# Toxin CcdB: what makes an antibody Fv a better match?

Target, Toxin CcdB: MVRQFDVYQLRSRAYVLVLRNDLLEEFPLIPVASLEPLDTPYAAIRGLQPEIELGDLRLRLAPHVLATALPSELDTHIGNVPEHRDAIVRAFDVLLAGV

Starting design, heavy-chain then light-chain variable domain: VH: EVQLQQSGAELVKPGASVKLSCTASGFRIILFKLHWVKQRPEQGLEWIGRIAPSDGKTKYDPKFQGKATITADTSSNTAYLQLSSLTSEDTAVYYCARLTPGPYWGQGTTLTVSS VL: DIVLTQSQKFMSTSVGDRVSVTCKASQNIGDNLAWYQQKPGQSPKALIYSASNRASGVPDRFTGSGSGTDFTLTISNVQSEDLAEYFCQQYYSDLITFGGGTKLEIK

Computed backbone of the complex, before any changes:
């Protein structure tokens, strides 16, 4: 049901990106990262906060703004962004490895 | 609530230019691409093009290259469509739209080109 | 360009019937397809996005199905207010295209 790189809008109107690998679907808590408006202040570190496009929606990944969600908290499914896989994985490499 | 409010109907002469406006409320246009669509009487929908207001980049259907110019002003939350060298073929309803996610359309602006 | 083909331009049906409108894409577009309803003199109204997700306020009798190249909008228990034109639209490509439309007539 919930898939890796799904984009949901929460009841708060915030957007989140699902990180959980599809093979781990039995886990009750779902790791998500924030997707922020493009005019949100961000760190100008290469590769850390890539732009994510879903149709007409343009957001910026904040890999350092993490949370866990219950399935019931993922209110509105917006779409899925598998085409951004490489940029997302690279952002977490930058976050975790400092490169 | 998301709304796209378009400017009023226009009656213009052949050869003139016109600039139509589309003001968004309930969302900031800097977060989206905005589209313009033409519909002639009793005809289907024709995509004109779109703008990404965050960087000002546009893309047009080749049929509208040189005819249409799309601009945006993020401070007024407004997109514009300028049509040049008007002919009777430009008589249509023009819509602005945010197509995904959750498509929203403006109410349309009727343009009539008449001598 | 991605061409969307709606093979039936006109369909006639009766209140209470079930009708299906088809849309075929010239290439695989995944689920990046929307369905619209347009009544005479009105702007298009979104029915379905992501091939199968109903837009807010759309009755349950409207369902979307399909993926890849073949898509279907099904209207169950057709009502008199469903008299309209229906078209598909793809957003897989930055060059947006629309289907030619299918006009639904109610007897």
């Amino acid at each position: 049901m919930v898939r890796q790189f799904d984009v949901y809008q929460l009841r708060s109107r915030a957007y989140v990106l699902v990180l959980r690998n599809d093979l781990l679907e039995e886990f009750p808590l779902i790791p998500v990262a924030s997707l922020e408006p493009l005019d949100t202040p961000y760190a100008a570190i290469r590769g850390l906060q890539p732009e994510i496009e879903l149709g007409d929606l343009r957001l910026r990944l904040a890999p350092h703004v993490l949370a866990t969600a219950l399935p019931s908290e993922l209110d509105t499914h917006i779409g899925n962004v598998p085409e951004h896989r490489d940029a997302i994985v690279r952002a977490f490499d930058v976050l975790l490895a400092g490169v | 609530e998301v709304q796209l409010q378009q400017s009023g109907a226009e009656l213009v002469k052949p050869g003139a230019s016109v600039k139509l406006s589309c003001t968004a409320s309930g969302f900031r246009i800097i977060l989206f691409k905005l589209h313009w669509v033409k519909q002639r009487p009793e005809q289907g929908l024709e995509w004109i093009g779109r703008i990404a207001p965050s960087d000002g980049k546009t893309k047009y259907d080749p049929k509208f290259q040189g005819k249409a110019t799309i601009t945006a002003d993020t401070s007024s939350n407004t997109a514009y469509l300028q049509l040049s060298s008007l002919t009777s073929e430009d008589t249509a309803v023009y819509y602005c739209a945010r197509l995904t996610p959750g498509p929203y359309w403006g109410q349309g602006t009727t343009l009539t080109v008449s001598s | 360009d991605i061409v969307l083909t709606q093979s039936q331009k006109f369909m006639s049906t009766s209140v209470g019937d079930r009708v299906s409108v088809t849309c075929k894409a010239s290439q695989n577009i995944g689920d990046n397809l929307a369905w619209y309803q347009q009544k005479p003199g009105q702007s298009p109204k979104a029915l379905i996005y992501s091939a199968s997700n109903r837009a807010s306020g759309v009755p349950d009798r409207f369902t979307g199905s399909g993926s890849g190249t073949d898509f279907t909008l099904t209207i169950s228990n057709v009502q008199s207010e469903d008299l309209a034109e229906y078209f598909c639209q793809q957003y897989y490509s930055d060059l947006i295209t629309f289907g030619g439309g299918t006009k639904l007539e109610i007897k």

What each mutation does is inferred from how a structure prediction model rates the interface, so structures and outcomes alike are computed, not measured. Residues are numbered sequentially along each chain.

## 1. Heavy-chain Asp55→Gly

Q: The incumbent is the starting design, which the model cannot place on the target with any confidence, so none of its residues has a contact to rely on. Asp55 sits in CDR-H2 and carries a negative charge. What happens when glycine, with no side chain, replaces it?

A: The mutation is computed to be unfavorable, and the incumbent stays. The new design has no trustworthy placement either, so no contact explains the drop. The loss of a charge that could pair with a basic target residue is one possible reason.

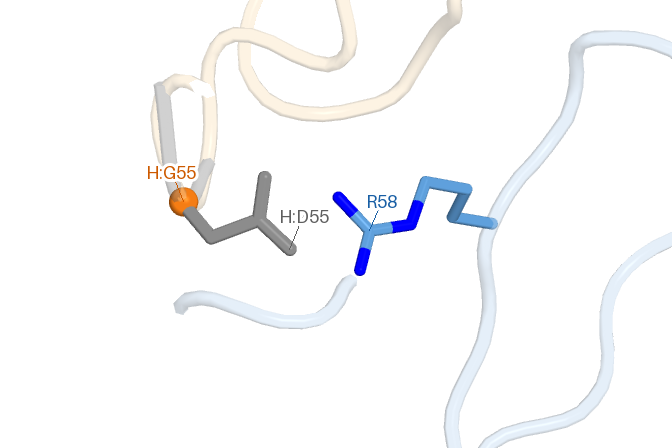
Close-up of heavy-chain Asp55→Gly, with the old side chain in gray, the new one in orange and the target's Arg58 in blue. Only one of the repeated predictions is pictured each time, with dashes for its possible hydrogen bonds; the text goes by what most predictions agree on, which may be fewer bonds.

## 2. Heavy-chain Arg28→Asn

Q: Arg28 lies in CDR-H1 of the same incumbent, again with no dependable contact. Asparagine is shorter and polar but uncharged. Does the design gain or lose by the swap?

A: It is expected to hurt. Asparagine gains no contact that can be trusted, as the binder's position remains unsettled. The mutation removes a positive charge, which may matter if acidic target residues are nearby, but that is only an inference.

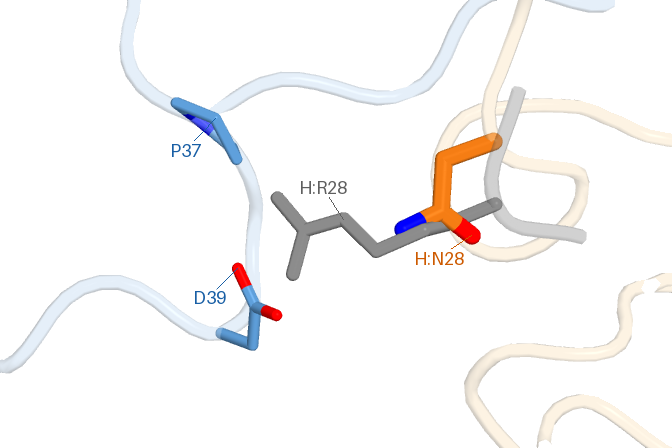
Close-up of heavy-chain Arg28→Asn, with the target's Pro37 and Asp39.

## 3. Heavy-chain Thr100→Ile

Q: Thr100 is in CDR-H3, and its contacts in the incumbent are unresolved. Isoleucine is also branched, but it trades the hydroxyl for a purely greasy side chain. Is that a good exchange here?

A: The model says no: the design is computed to be unfavorable against the incumbent. No reliable contact appears for Ile100. The lost hydroxyl or the added bulk could be at fault, and nothing here separates the two.

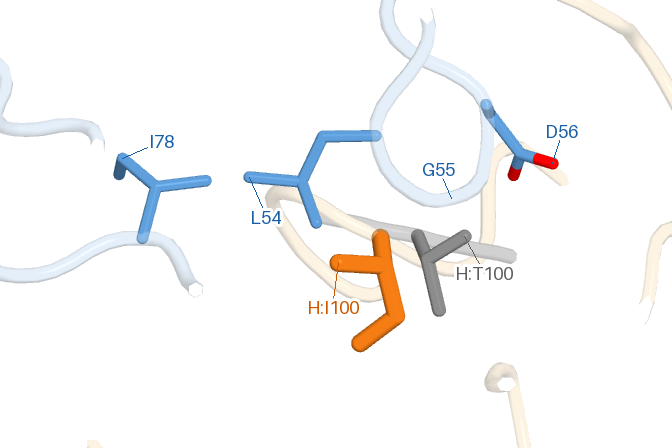
Close-up of heavy-chain Thr100→Ile, with the target's Leu54, Gly55, Asp56 and Ile78.

## 4. Heavy-chain Lys33→Leu

Q: Lys33, in CDR-H1, is positively charged, though the model cannot say with confidence what it meets on the target. Leucine is greasy and neutral. How does the design fare without the charge?

A: Worse than the incumbent, which is kept; the mutation is expected to hurt. Leu33 has no dependable contact to show. The likeliest reason is the lost positive charge, since leucine can form neither a salt bridge nor a side-chain hydrogen bond.

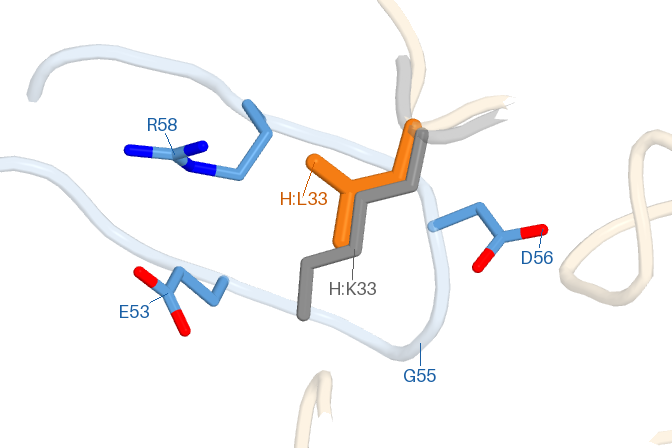
Close-up of heavy-chain Lys33→Leu, with the target's Glu53, Gly55, Asp56 and Arg58.

## 5. Heavy-chain Phe32→His

Q: Phe32 is a large, greasy aromatic residue in CDR-H1, its surroundings in the incumbent still uncertain. Histidine keeps a ring, but a smaller and more polar one. Is a ring of any kind enough?

A: Apparently not, as the change is computed to be unfavorable. His32 comes with no settled contacts, so the cause stays open. One inference is that the position prefers a larger aromatic surface than histidine offers.

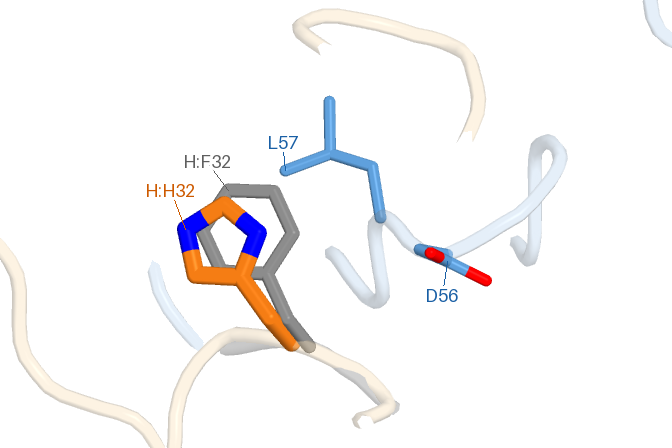
Close-up of heavy-chain Phe32→His, with the target's Asp56 and Leu57.

## 6. Heavy-chain Arg98→Leu + heavy-chain Leu99→Pro + light-chain Ser50→Ile

Q: Three mutations arrive together. Arg98 and Leu99 are neighbors in CDR-H3, and Ser50 is in light-chain CDR-L2; none has a resolved contact in the incumbent. One charge goes, a rigid proline enters and a small polar residue turns greasy. What is the joint effect?

A: The trio is expected to hurt, and the incumbent stands. The model still finds no placement it trusts. Proline may disturb the shape of the loop, but the three mutations cannot be told apart, so none takes the blame alone.

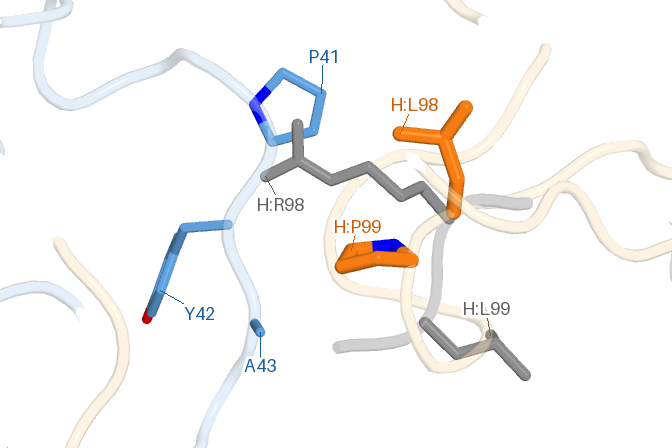
Close-up of heavy-chain Leu99→Pro and Arg98→Leu, the old binder laid onto the new pose, with the target's Pro41, Tyr42 and Ala43.

## 7. Heavy-chain Phe32→Asn + heavy-chain Leu99→Lys + heavy-chain Thr100→Ala

Q: Here CDR-H1 loses its aromatic Phe32, while in CDR-H3 the greasy Leu99 becomes charged and Thr100 loses its hydroxyl. The old residues have no contacts the model is sure of. Can the design absorb all three?

A: This combination, too, is computed to be unfavorable. No new contact is reliable. The loss of greasy surface at two positions is a plausible reason, though the design cannot show which mutation matters most.

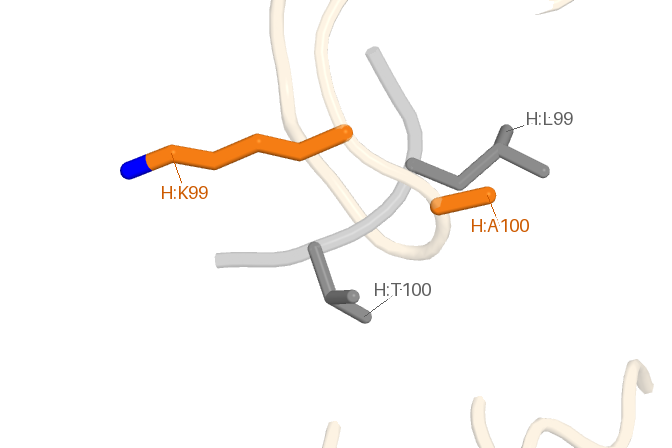
Close-up of heavy-chain Thr100→Ala and Leu99→Lys, the old binder laid onto the new pose, with no target residue close enough to be drawn.

## 8. Heavy-chain Lys33→Arg

Q: The incumbent is still the starting design, and Lys33 in CDR-H1 still has no dependable contact. Arginine keeps the positive charge but has a larger head with more hydrogen-bonding groups. Does that difference count?

A: It does: the mutation is expected to help, and this design becomes the incumbent. The model now settles on a placement. Arg33 forms a salt bridge with the target's Glu53, its side chain hydrogen-bonds to the backbone of Gly55, and its own backbone pairs with that of Asp56. It also lies against Asp56 and Arg58, the latter an unhelpful neighbor of like charge. Arginine's richer hydrogen bonding probably suits this acidic, polar patch better than lysine does.

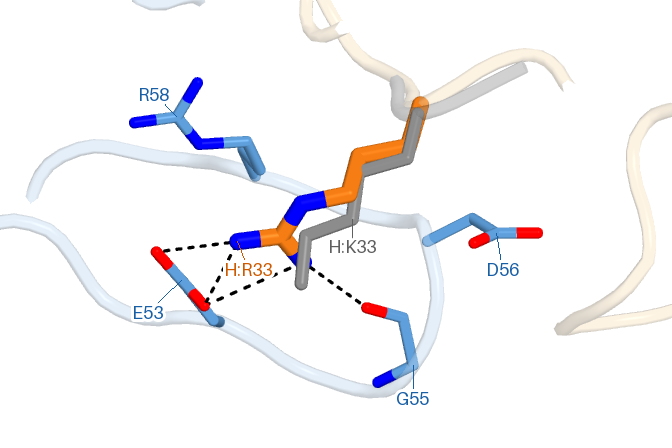
Close-up of heavy-chain Lys33→Arg, with the target's Glu53, Gly55, Asp56 and Arg58.

## 9. Heavy-chain Thr100→Trp

Q: In the new incumbent, which carries Arg33, Thr100 of CDR-H3 is tied to the target's Asp56. It makes hydrogen bonds through its backbone, and its side chain makes another to the Asp56 backbone. What if a bulky tryptophan takes its place?

A: The design falls far behind the incumbent; the mutation is computed to be strongly unfavorable. The confident placement is gone, and the Asp56 bonds can no longer be relied on. Tryptophan is probably too large for this close contact.

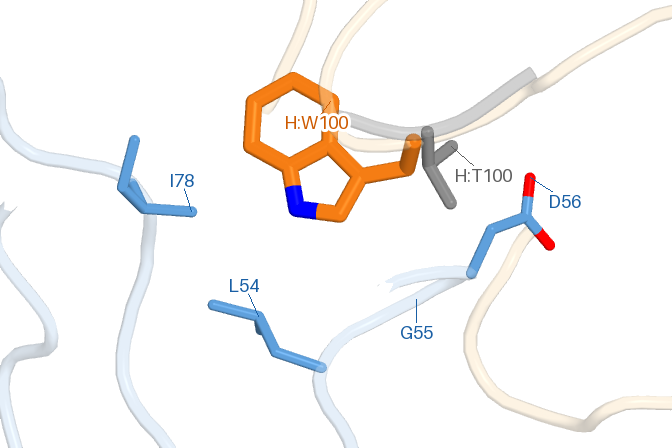
Close-up of heavy-chain Thr100→Trp, with the target's Leu54, Gly55, Asp56 and Ile78.

## 10. Heavy-chain Gly26→Leu

Q: Gly26, at the start of CDR-H1, has no side chain, but its backbone hydrogen-bonds to the target's Arg13. Does leucine add anything useful?

A: It is expected to be neutral, about level with the incumbent, which is retained. Leu26 holds no lasting contact with the target, and the bond to Arg13 disappears. So does the one from the Thr100 side chain to the Asp56 backbone. The contacts do not explain why these losses cost so little.

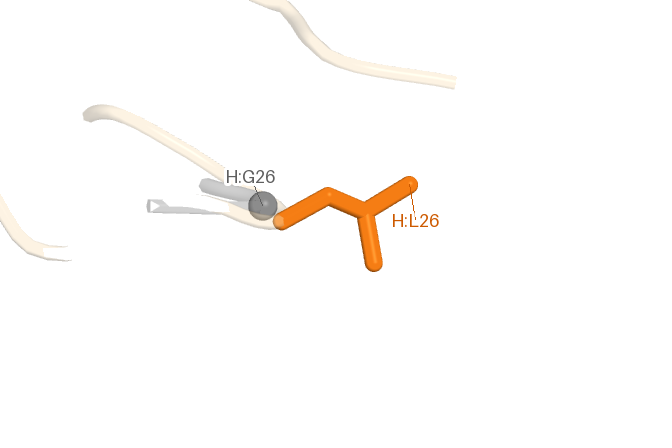
Close-up of heavy-chain Gly26→Leu, with no target residue close enough to be drawn.

## 11. Heavy-chain Leu31→Trp

Q: Leu31 of CDR-H1 rests against the target's Pro37, and its backbone pairs with that of Arg58. Would a much larger aromatic side chain get more from the same spot?

A: The model sees no real difference, and the incumbent stays. Trp31 keeps both the Pro37 contact and the backbone pairing with Arg58, and adds no other. Extra greasy bulk seems to bring nothing that leucine lacks.

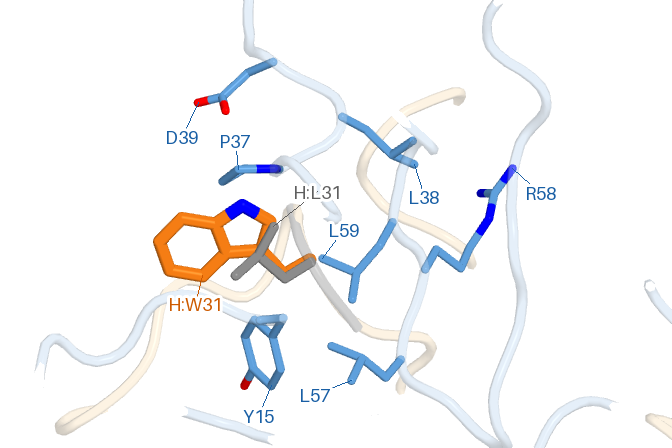
Close-up of heavy-chain Leu31→Trp, with the target's Tyr15, Pro37, Leu38, Asp39, Leu57, Arg58 and Leu59.

## 12. Heavy-chain Arg28→Ser + heavy-chain Phe32→Tyr + heavy-chain Asp55→Ile

Q: In the incumbent, Arg28 of CDR-H1 forms a salt bridge with the target's Asp39, and Asp55 of CDR-H2 forms one with Arg58. Phe32 of CDR-H1 lies against Asp56 and Leu57. What follows when both charged residues become neutral and the phenylalanine gains a hydroxyl?

A: A large loss: the combination is computed to be strongly unfavorable, and no trustworthy placement survives. Giving up two salt bridges at once is the likely reason, but the design does not isolate any of its mutations.

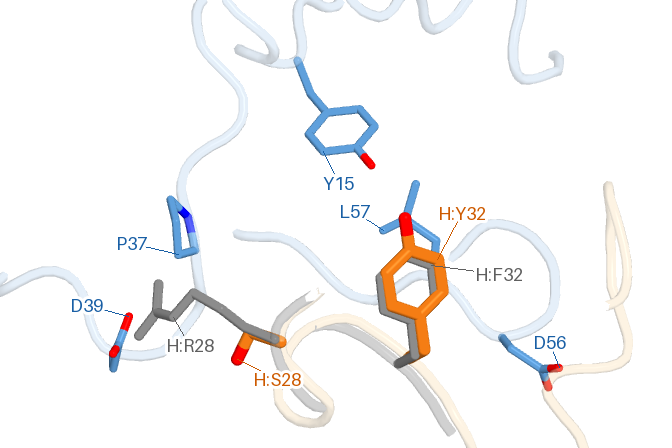
Close-up of heavy-chain Phe32→Tyr and Arg28→Ser, the variant laid onto the earlier design's pose, with the target's Tyr15, Pro37, Asp39, Asp56 and Leu57.

## 13. Heavy-chain Arg98→Leu

Q: Arg98, in CDR-H3, only grazes the target's Asp56 in the incumbent. With so slight a contact, can leucine replace it freely?

A: No, the mutation is expected to hurt, and the model loses its confident placement. A positive charge near the acidic Asp56 may be worth keeping. Even so, so light a touch does not fully explain the drop.

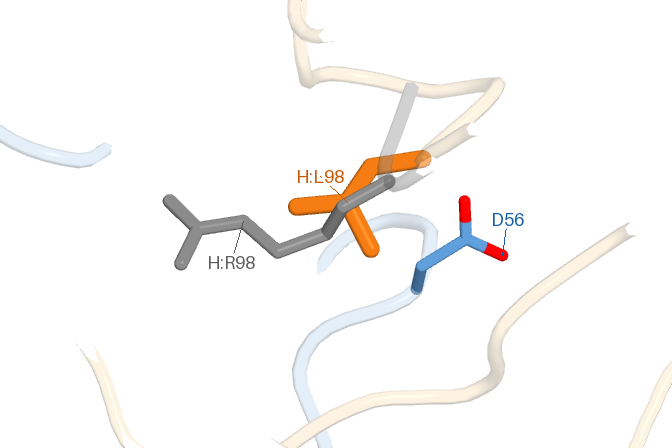
Close-up of heavy-chain Arg98→Leu, with the target's Asp56.

## 14. Heavy-chain Leu31→Thr

Q: The incumbent still has Leu31 against the target's Pro37, with its backbone paired to that of Arg58. Threonine is smaller and partly polar. What does the design do with less bulk in CDR-H1?

A: It improves greatly: the mutation is computed to be strongly favorable, and the design becomes the incumbent. Thr31 keeps the backbone pairing with Arg58 and exchanges the Pro37 contact for one with Leu59. A smaller side chain may let the loop sit better here, though one exchanged contact hardly accounts for so large a gain.

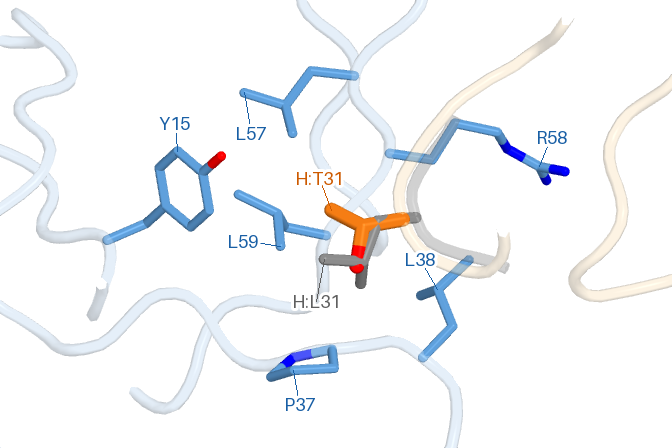
Close-up of heavy-chain Leu31→Thr, with the target's Tyr15, Pro37, Leu38, Leu57, Arg58 and Leu59.

## 15. Heavy-chain Phe27→Tyr + heavy-chain Phe32→Tyr + heavy-chain Thr100→Ser

Q: The incumbent now carries Arg33 and Thr31. In its CDR-H1, Phe27 has no lasting contact, while Phe32 lies against the target's Asp56 and Leu57. In CDR-H3, the Thr100 backbone hydrogen-bonds to Asp56. Two phenylalanines gain hydroxyls and the threonine loses a methyl group; what is the net result?

A: The trio is expected to help, and it replaces the incumbent. Tyr32 keeps its contacts with Asp56 and Leu57 and adds a hydrogen bond to the target's Tyr15. Ser100 keeps the backbone bonds to Asp56, and Tyr27 still has no steady partner. The new bond at Tyr32 is the clearest visible gain, but the three mutations are not tested apart.

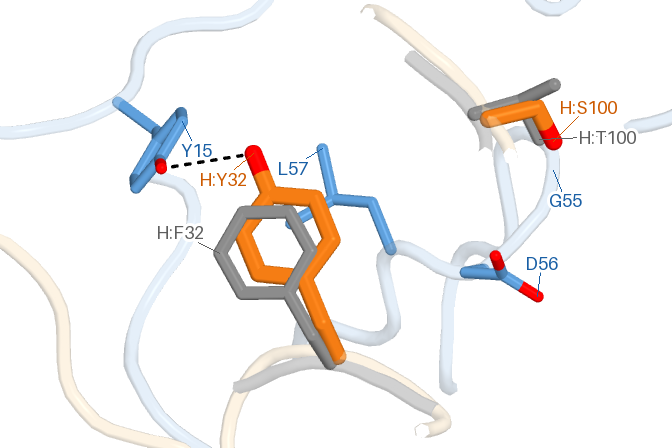
Close-up of heavy-chain Thr100→Ser and Phe32→Tyr, with the target's Tyr15, Gly55, Asp56 and Leu57.

## The best design

This last design is the overall best, and it is computed to be far more favorable than the starting one. It carries Phe27→Tyr, Leu31→Thr, Phe32→Tyr, Lys33→Arg and Thr100→Ser, all in the heavy-chain.

Final design, heavy-chain then light-chain variable domain: VH: EVQLQQSGAELVKPGASVKLSCTASGYRIITYRLHWVKQRPEQGLEWIGRIAPSDGKTKYDPKFQGKATITADTSSNTAYLQLSSLTSEDTAVYYCARLSPGPYWGQGTTLTVSS VL: DIVLTQSQKFMSTSVGDRVSVTCKASQNIGDNLAWYQQKPGQSPKALIYSASNRASGVPDRFTGSGSGTDFTLTISNVQSEDLAEYFCQQYYSDLITFGGGTKLEIK

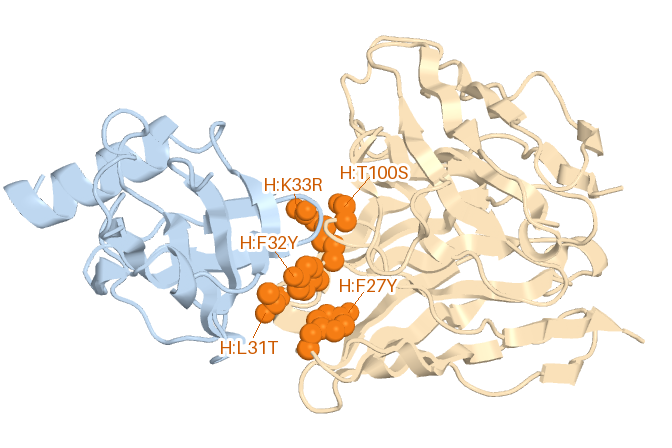
The whole final complex, with the target in pale blue, the binder in pale orange and the side chains that differ from the start as orange spheres.

## What this target wants from a binder

Q: Which positions carry the predicted interface, and what does each need?

A: The heavy-chain does the work, CDR-H1 above all; no light-chain contact stands out. The predictions favor arginine at position 33, facing Glu53, Gly55 and Asp56, over both lysine and leucine. They favor a small threonine at 31, where leucine and tryptophan do less well. At 32 a large aromatic residue looks best, with tyrosine able to reach Tyr15, though its benefit is seen only alongside other mutations.

Charge should complement the target: Arg28 faces Asp39, and Asp55 faces Arg58. Replacements at either position fare worse, although some were tested only in company or without a confident placement. Arg98 also seems worth keeping.

Q: What is best avoided?

A: At position 100, beside Asp56, the predictions disfavor bulky tryptophan and greasy isoleucine; serine is tolerated within a successful trio. Leu99 is best left alone, but only tentatively, since it changes only in combinations. Filling Gly26 with leucine brings no expected gain.